Step by Step: Mutating a Minibinder Against an IclR Family Transcriptional Regulator

The target is an IclR family transcriptional regulator from Fictibacillus, and the sequence used here may be only one domain of it. Proteins of this family are bacterial DNA-binding proteins that switch genes on or off.

Target sequence: MDKSSKNGSVEKALNILEFFNERDPFYTLQQLSTETGYPKTTLFRLLCSLEKFGYVRRILKNGEILFGLGWVFIEKAALVKDQINLKELARDEMISLRNKTNLSVQLALQDGKEAIYIEQIPSFQPIRIYPEIGKRVPLYSAACPRVLLAYLSHREQEGILSDSKSNNLYQELVRIREKGFAVSKGELAEGTIAMAVPVFDGQKEVIASLSVIGLEHDHIFKDTKEVIISLKIASEAITTKLQG

The binder is a minibinder of 94 residues. It has a helix near its start, a loop leading into a first strand, further strands joined by a serine-rich stretch, and a second helix near its end.

Starting design: MSDEEEFEEFLRRFRLAVRIAKGESFPPFPVEIPHPGITIKISKSSPPSSSSSSSSRNRARYRIGGLEIEFDFDDDDEESRRRRRRYEGLASAV

Computed backbone of the complex, before any changes:
């Protein structure tokens, strides 16, 4: 049996799941074949496997069979309950921060070598840049994930940084830990600035990263100190809520 | 402001958003323009493909030049349909 064929089928099945989103929660077989580029026979076999384990469900609408995410995801979401509670507790503070700064606000957790964005509050500005909820990025990629990386042990940092091309990132992580915040310019997209701070639990362990992002020409970035202060206040308010 | 001034300001924002979305920074995030009556979201497409479009009740999606451009309209009255045509035309300028 060819190992590449076995791994390819699993990755293809997982790739199908990535197409379902808030705007397009259901697809026909034809639509999925077009979007993925997989032949219908291959796609149908993969969908049947996903359906067997509850990751995909089918519905009948206007005489057409549509496929969407299955009910297993509700069960799996309950197993990560603490991250869901953090999202709910943090939302009001994130909205307050957005209102004060008029920047898009994000909250991210570590998951292995990656950060995953679990909440975001878009700015009121005429151009908004923000990750979709569920987006994953390497821990070394920008201010928000680097905050998470900076508070890991040196051994953990080394294991993650082996995938990075930058040899001087370690010095930046030390500075982030010393200052309690991270700033990135142009690393998410050209002409952007992101700023992030850790969110601590009651045991002073970092459980999340709270960040803002906007365009570098925004006048608010003329006083970056005030943005950082606002981030730290919001982070402390979230920590307080976690203890209640 | 006049309708023409509003459209010209939107056009400047749209061009900037396209330039940002085409950037090589990792990872690419969607760029969103919330405009009265219409929201535009620009992101990178998954693997490159020929131009395509799809449409539902109040949303139109275009895949052009390695980008996905999505227009989400608030209303479906006559005035909104005229605005829709004007703004959707911007996708062809990509």
């Amino acid at each position: 049996m060819d190992k590449s064929s076995k791994n390819g089928s699993v990755e293809k099945a997982l790739n199908i799941l990535e197409f379902f989103n808030e705007r397009d929660p259901f697809y026909t077989l034809q639509q999925l074949s077009t979007e993925t580029g997989y032949p219908k026979t291959t796609l149908f076999r993969l969908l049947c496997s996903l359906e067997k384990f509850g990751y995909v469900r089918r519905i009948l609408k206007n005489g057409e069979i549509l496929f969407g995410l299955g009910w297993v995801f509700i069960e799996k979401a309950a197993l990560v309950k603490d991250q869901i509670n953090l999202k709910e507790l943090a939302r009001d503070e994130m909205i307050s921060l957005r209102n004060k700064t008029n920047l898009s606000v994000q909250l991210a957790l570590q998951d292995g070598k990656e950060a995953i964005y679990i909440e975001q509050i878009p700015s009121f500005q005429p151009i908004r840049i923000y990750p979709e909820i569920g987006k994953r990025v390497p821990l070394y990629s920008a201010a928000c994930p680097r905050v998470l990386l900076a508070y890991l042990s040196h051994r953990e940092q080394e294991g993650i940084l082996s995938d990075s091309k930058s040899n001087n990132l370690y010095q930046e992580l030390v500075r982030i830990r010393e200052k309690g915040f991270a700033v990135s310019k142009g690393e998410l997209a050209e002409g952007t600035i992101a700023m992030a701070v850790p969110v601590f639990d009651g045991q002073k362990e970092v459980i999340a990263s709270l960040s803002v992002i906007g365009l570098e020409h925004d006048h608010i970035f003329k006083d970056t100190k005030e943005v950082i202060i606002s981030l730290k206040i919001a982070s402390e308010a979230i920590t307080t809520k976690l203890q209640g | 402001m006049s309708d023409e001034e509003e459209f010209e300001e939107f056009l400047r924002r749209f061009r900037l958003a396209v330039r940002i979305a085409k950037g090589e920074s990792f990872p690419p995030f969607p760029v969103e323009i919330p405009h009265p009556g219409i929201t535009i979201k620009i992101s990178k497409s998954s693997p490159p493909s020929s131009s395509s479009s799809s449409s539902s009740r109040n949303r139109a999606r275009y895949r052009i030049g390695g980008l996905e451009i999505e227009f989400d309209f608030d209303d479906d009255d006559e005035e909104s349909r005229r605005r829709r045509r004007r703004y959707e035309g911007l996708a062809s300028a990509v």

How does this starting design sit on the target? The model cannot say with confidence, so its contacts cannot be read residue by residue. Nothing here has been tested at the bench: the structures and the effects on binding alike come from a model. Each step tries one or more mutations on the incumbent, meaning the best design so far. A variant predicted to bind better becomes the new incumbent; any other is set aside.

Step 1. The mutation is aspartate in place of Glu32, on the binder's first strand. It is likely a wash, and the incumbent stays. In the variant's modelled pose, Asp32 forms a backbone hydrogen bond with the target's Arg128 and a salt bridge to the same residue. It also hydrogen-bonds to the target's Tyr130 and rests against both. Aspartate is a shorter side chain with the same negative charge, which may be why the swap changes so little. The incumbent offers no reliable contacts at this position for comparison.

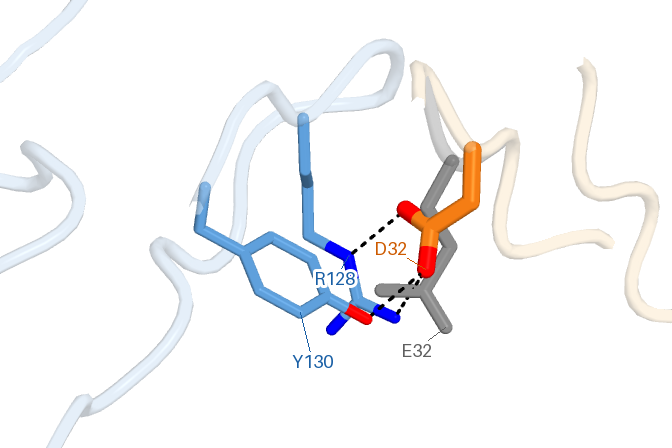
Aspartate in place of Glu32, with the old side chain gray, the new one orange, and the target's Arg128 and Tyr130 blue. These views use one predicted model apiece and draw its polar contacts as dashes; the text goes by what most predictions agree on, which may be fewer bonds.

Step 2. The mutation is valine in place of Ile20, on the binder's first helix. The variant's engagement with the target likely fades, so isoleucine stays. Neither version has a pose firm enough to compare contacts. Valine is also greasy but slightly smaller, so lost bulk is a possible reason, though the model shows nothing that confirms it.

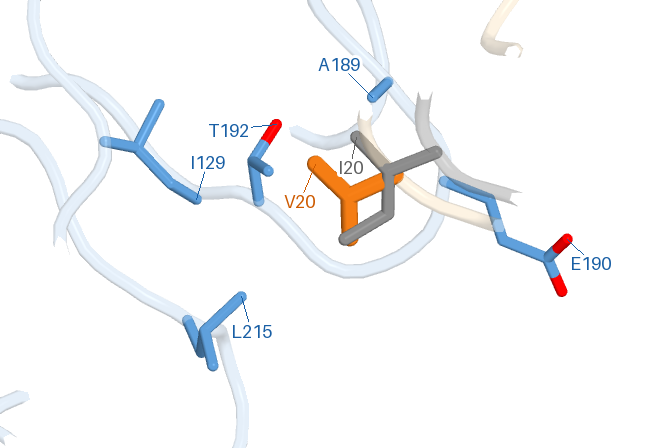
Valine in place of Ile20, near the target's Ile129, Ala189, Glu190, Thr192 and Leu215.

Step 3. The mutation is arginine in place of Ser92, on the second helix, close to the binder's end. Introducing it is predicted to keep the binder's affinity for the target about where it was, and the incumbent stands. Arginine is long and positively charged, but here it finds no lasting partner on the target. A side chain that meets nothing probably has little to contribute.

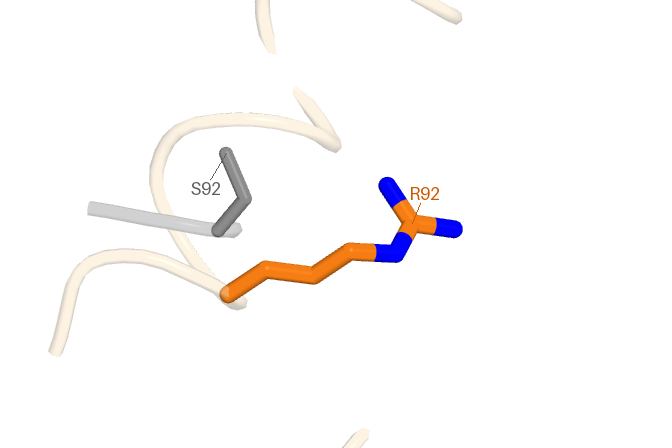
Arginine in place of Ser92, with no target residue close enough to be drawn.

Step 4. The mutation is alanine in place of Pro28, in the loop just before the first strand. So here's the deal with this variant: it is predicted to bind the target far better, and it becomes the new incumbent. Ala28 makes a backbone hydrogen bond with the target's Glu132 and rests against the target's Lys135. The old proline had no dependable pose, so there is no contact-by-contact comparison. One plausible reason is that alanine is small and lacks the ring that stiffens proline's backbone, letting the chain settle here.

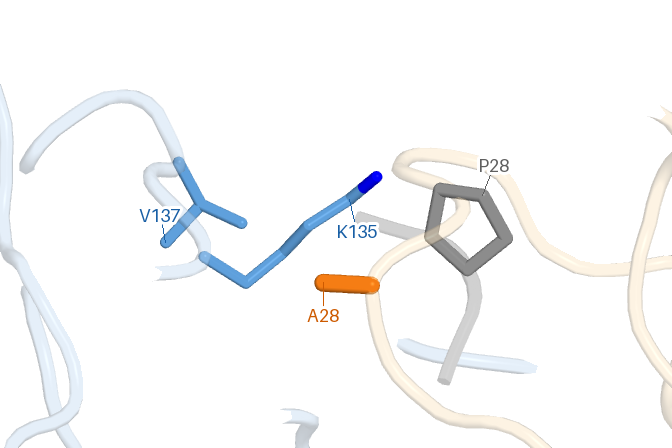
Alanine in place of Pro28, beside the target's Lys135 and Val137.

Step 5. The mutation is tyrosine in place of Pro34, on the first strand. Bearing this substitution, the binder is predicted to bind the target less strongly, so proline remains. Pro34 sits against the target's Pro126 and Arg128. Tyr34 still lies against Arg128 and gains a backbone hydrogen bond with Pro126, but it gives up the packing there. Changes also appear further along the binder: Ser25 loses a backbone hydrogen bond with the target's Leu188, Ala28 leaves Lys135, and Phe29 leaves Ile213. New packing by Ile20, Ser25 and Pro27 apparently does not make up for this. Tyrosine's bulk may be what disturbs the fit.

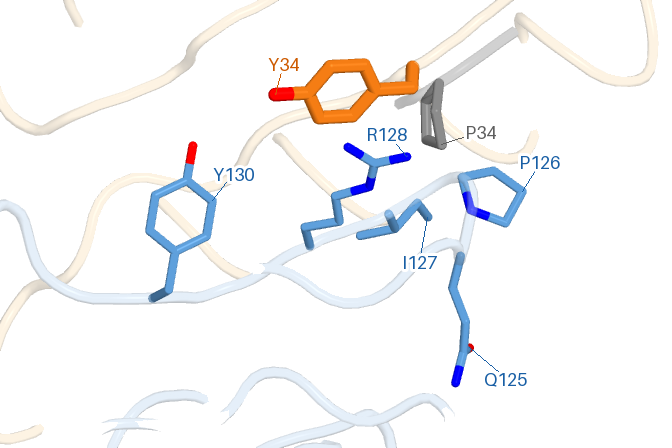
Tyrosine in place of Pro34, near the target's Pro126 and Arg128.

Step 6. The mutation is histidine in place of Phe29, on the first strand. Histidine 29 on the binder: predicted binding is up against the incumbent, and the variant takes its place. Phe29 nestles among the target's Tyr117, Ile129, Tyr130, Pro131, Leu188 and Ile213. His29 keeps all of these neighbours except Ile213 and adds a hydrogen bond to the target's Gln106. Histidine is aromatic like phenylalanine but also polar, so it can pack and hydrogen-bond at once. Whether that bond accounts for the gain is unsettled, since Glu24, Phe26 and Ala28 also pick up packing while Pro30 loses its own against Glu132.

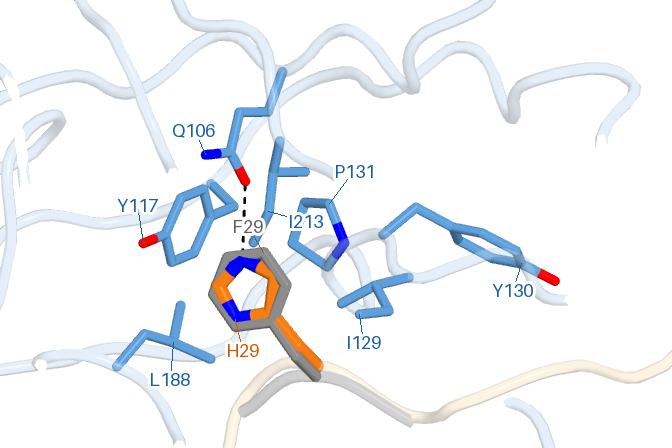
Histidine in place of Phe29, among the target's Gln106, Tyr117, Tyr130, Leu188 and Ile213.

Step 7. The mutation is asparagine in place of His29, the residue just introduced. It is likely a large setback, and histidine stays. His29 holds a hydrogen bond to the target's Gln106 and packs among Tyr117, Ile129, Tyr130, Pro131 and Leu188. With Asn29 the model no longer finds a trustworthy pose. Asparagine is polar but has no aromatic ring, and the loss of that ring among greasy neighbours is a likely cause.

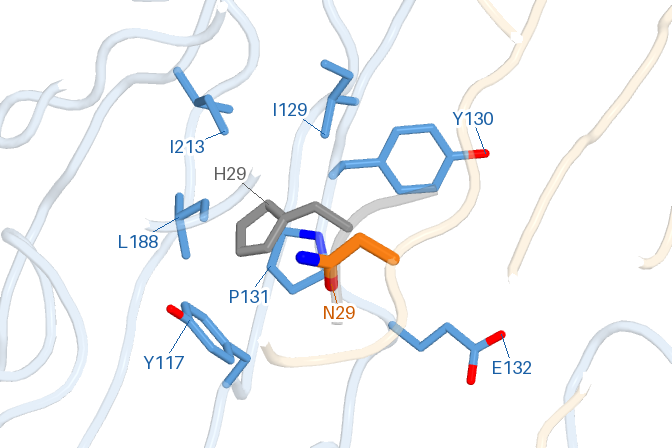
Asparagine in place of His29, near the target's Tyr117, Ile129, Tyr130, Pro131 and Leu188.

Step 8. The mutation is isoleucine in place of Pro30, on the first strand. The variant's engagement with the target likely intensifies, and it becomes the incumbent. Pro30 only grazes the target's residues from Arg128 to Glu132. Ile30 makes a backbone hydrogen bond with Tyr130 and packs firmly against Tyr130 and Glu132. Isoleucine's larger greasy side chain probably gives the tyrosine more to rest on.

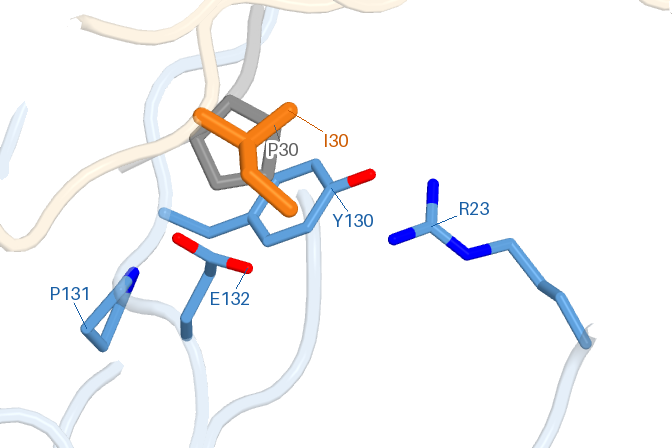
Isoleucine in place of Pro30, beside the target's Tyr130, Pro131 and Glu132.

Step 9. The mutation is phenylalanine in place of His29, restoring the original residue in the newer background. Introducing it is predicted to keep the binder's affinity for the target about level, so histidine stays. Phe29 gives up the hydrogen bond to the target's Gln106, regains packing on Ile213 and keeps the other neighbours. Elsewhere, Ser43 and Arg61 gain hydrogen bonds to the target's Arg23, while Glu68 comes near Asp24, a residue of like charge. The aromatic ring common to both side chains may matter more here than the polar bond.

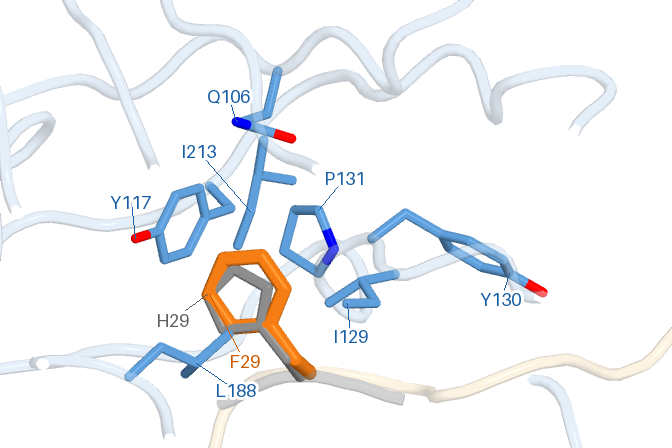
Phenylalanine in place of His29, among the target's Gln106, Tyr117, Tyr130, Leu188 and Ile213.

Step 10. The mutation is isoleucine in place of Arg63, on the binder's fourth strand. So here's the deal with this variant: it is expected to bind the target about the same, and arginine is kept. Neither side chain holds a lasting contact with the target, which fits the flat result. A salt bridge does appear between the binder's Glu68 and the target's Arg23, with no visible benefit.

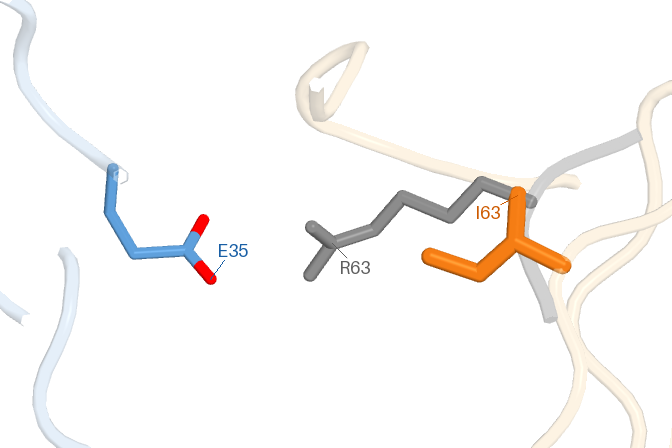
Isoleucine in place of Arg63, with the target's Glu35 nearby.

Step 11. The mutation is arginine in place of Ser54, on the third strand. Bearing this substitution, the binder is predicted to bind the target with unchanged strength, and serine stays for now. Ser54 has no settled contact, whereas Arg54 forms salt bridges with the target's Asp24 and Glu35. Glu68 again pairs with Arg23. The charges match well, yet the contacts do not explain why they bring no gain.

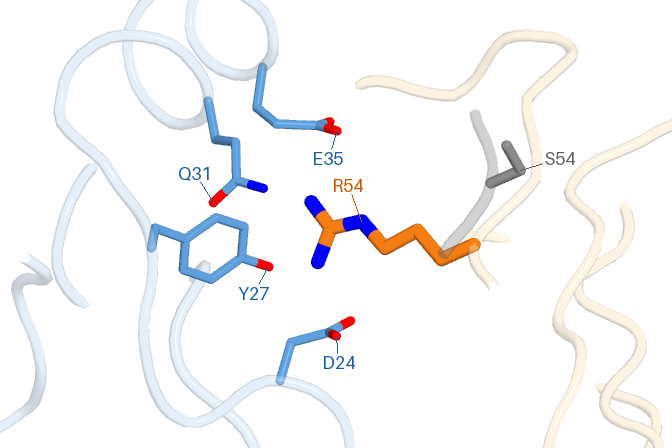
Arginine in place of Ser54, near the target's Asp24, Tyr27, Gln31 and Glu35.

Step 12. Four mutations arrive together: methionine in place of Glu24, tryptophan in place of Glu32, leucine in place of Lys41 and lysine in place of Ser46. The quartet on the binder: predicted binding is far down against the incumbent, and all four are dropped. Before the change, Glu32 bonds to the target's Arg128 through its backbone, forms a salt bridge with it, and hydrogen-bonds to Tyr130. Ser46 hydrogen-bonds to the target's Lys135, while Glu24 and Lys41 make only light contact. Afterwards no position has a reliable pose. Losing the negative charge facing Arg128 is one likely contributor, but no single mutation can be blamed from this step.

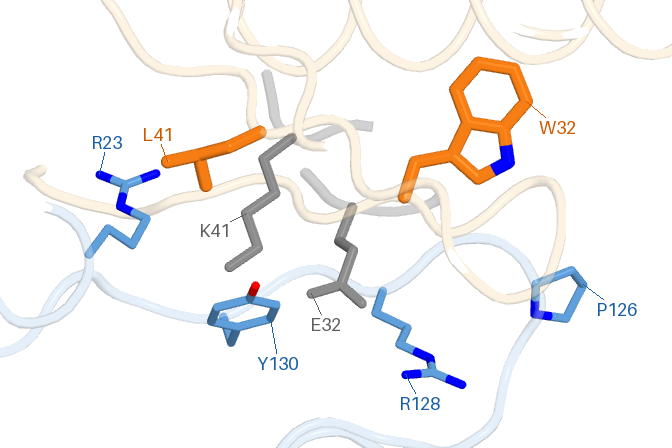
Tryptophan in place of Glu32 and leucine in place of Lys41, near the target's Arg128 and Tyr130.

Step 13. The mutation is glycine in place of Ser80, on the second helix. It is likely a wash, and serine stays. Neither residue has a stable contact with the target, so a small change in side chain probably has little to act on. The Glu68 to Arg23 salt bridge turns up once more without a predicted gain.

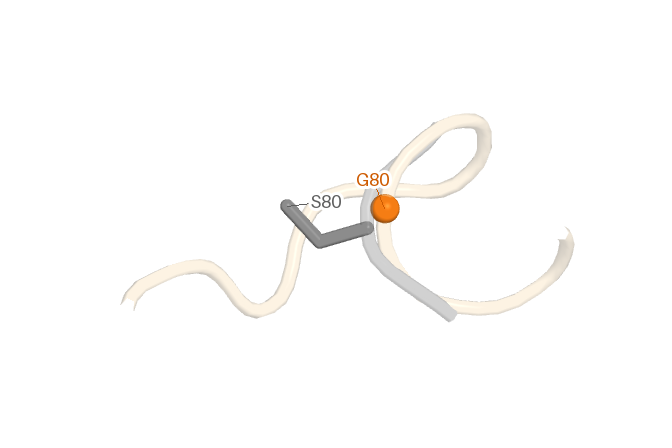
Glycine in place of Ser80, with no target residue close enough to be drawn.

Step 14. Four mutations come together: valine in place of Ile33, valine in place of Pro34, asparagine in place of Pro47 and arginine in place of Ser54. The variant's engagement with the target likely intensifies, and it becomes the incumbent. Val34 gains a backbone hydrogen bond with the target's Pro126 and still packs on Arg128. Val33 brushes Pro126 much as isoleucine did, Asn47 lightly touches Glu35, and Arg54 has no steady partner this time. There are losses too: Ile30 leaves Glu132, and Glu32 loses its salt bridge with Arg128. Valine is far smaller than the tyrosine tried earlier at position 34, so it may fit more easily, but the gain belongs to the group.

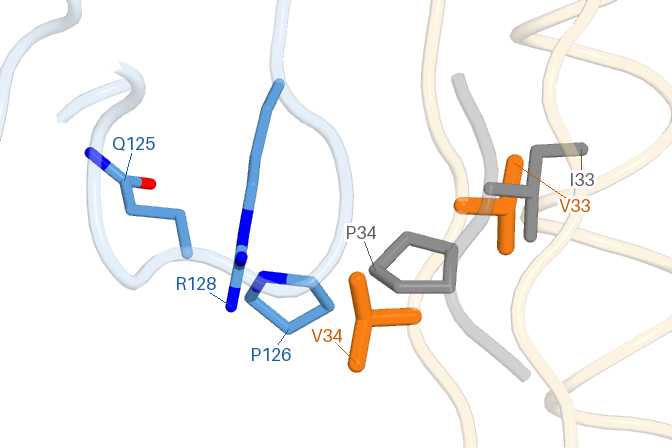
Valine in place of Pro34 and valine in place of Ile33, near the target's Pro126 and Arg128.

Step 15. The mutation is glutamine in place of Arg19, on the first helix. Introducing it is predicted to keep the binder's affinity for the target essentially the same, so arginine stays. Arg19 barely reaches the target's Glu190, and Gln19 has no steady contact at all. Removing a positive charge that was hardly engaged probably costs little. Ile30 also regains its packing on Glu132.

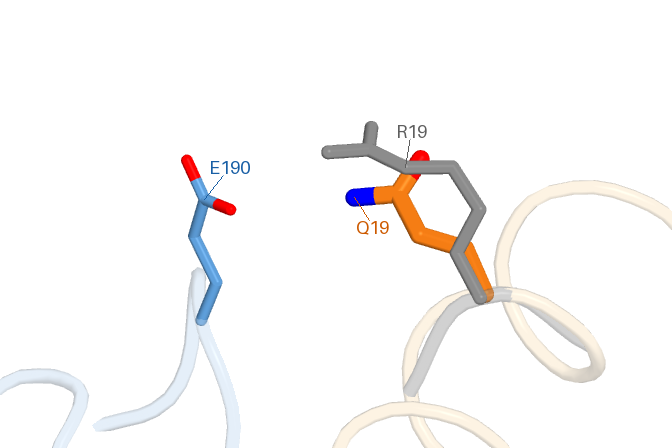
Glutamine in place of Arg19, near the target's Glu190.

The best design overall is therefore the incumbent from step 14. It carries Ala28, His29, Ile30, Val33, Val34, Asn47 and Arg54, and is predicted to bind far better than the starting design, with a confident modelled interface.

Final design: MSDEEEFEEFLRRFRLAVRIAKGESFPAHIVEVVHPGITIKISKSSNPSSSSSRSSRNRARYRIGGLEIEFDFDDDDEESRRRRRRYEGLASAV

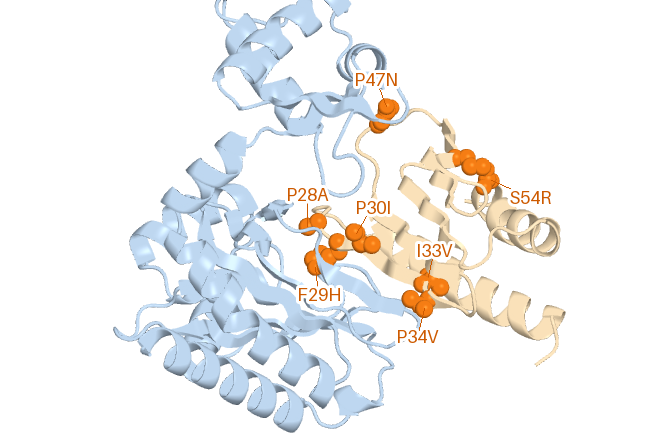
The whole final complex, with the target pale blue, the binder pale orange, and the side chains that differ from the start shown as orange spheres.

What does this target want from a binder? The predictions favor a first strand that lies along the target's stretch from Pro126 to Glu132, with Ala28, Ile30, Glu32 and Val34 each making a backbone hydrogen bond there. Position 28 favors small alanine over proline. Position 29 wants an aromatic ring: histidine and phenylalanine come out level in the later background, while asparagine fares far worse. Position 30 favors greasy isoleucine over proline. Position 32 seems to want a negative charge near Arg128, since aspartate matches glutamate; tryptophan failed there only in company. Position 34 disfavors bulky tyrosine, and valine looks suitable, though it was tested only within a group.

Around this strand, greasy residues do the supporting work. Leu16 packs on the target's Ile127, Ile20 on Ile129 and Thr192, and Phe26 on Val137, Pro138 and Tyr140. Keeping isoleucine at position 20 is favored over trimming it to valine. Arg61 adds a salt bridge with the target's Asp24, but new charged pairs at positions 54 and 68 came with no predicted gain. The predictions favor spending mutations on the first strand rather than on positions 63, 80 and 92, which lack steady contact, and avoiding changes that strip position 29 of its ring or crowd position 34.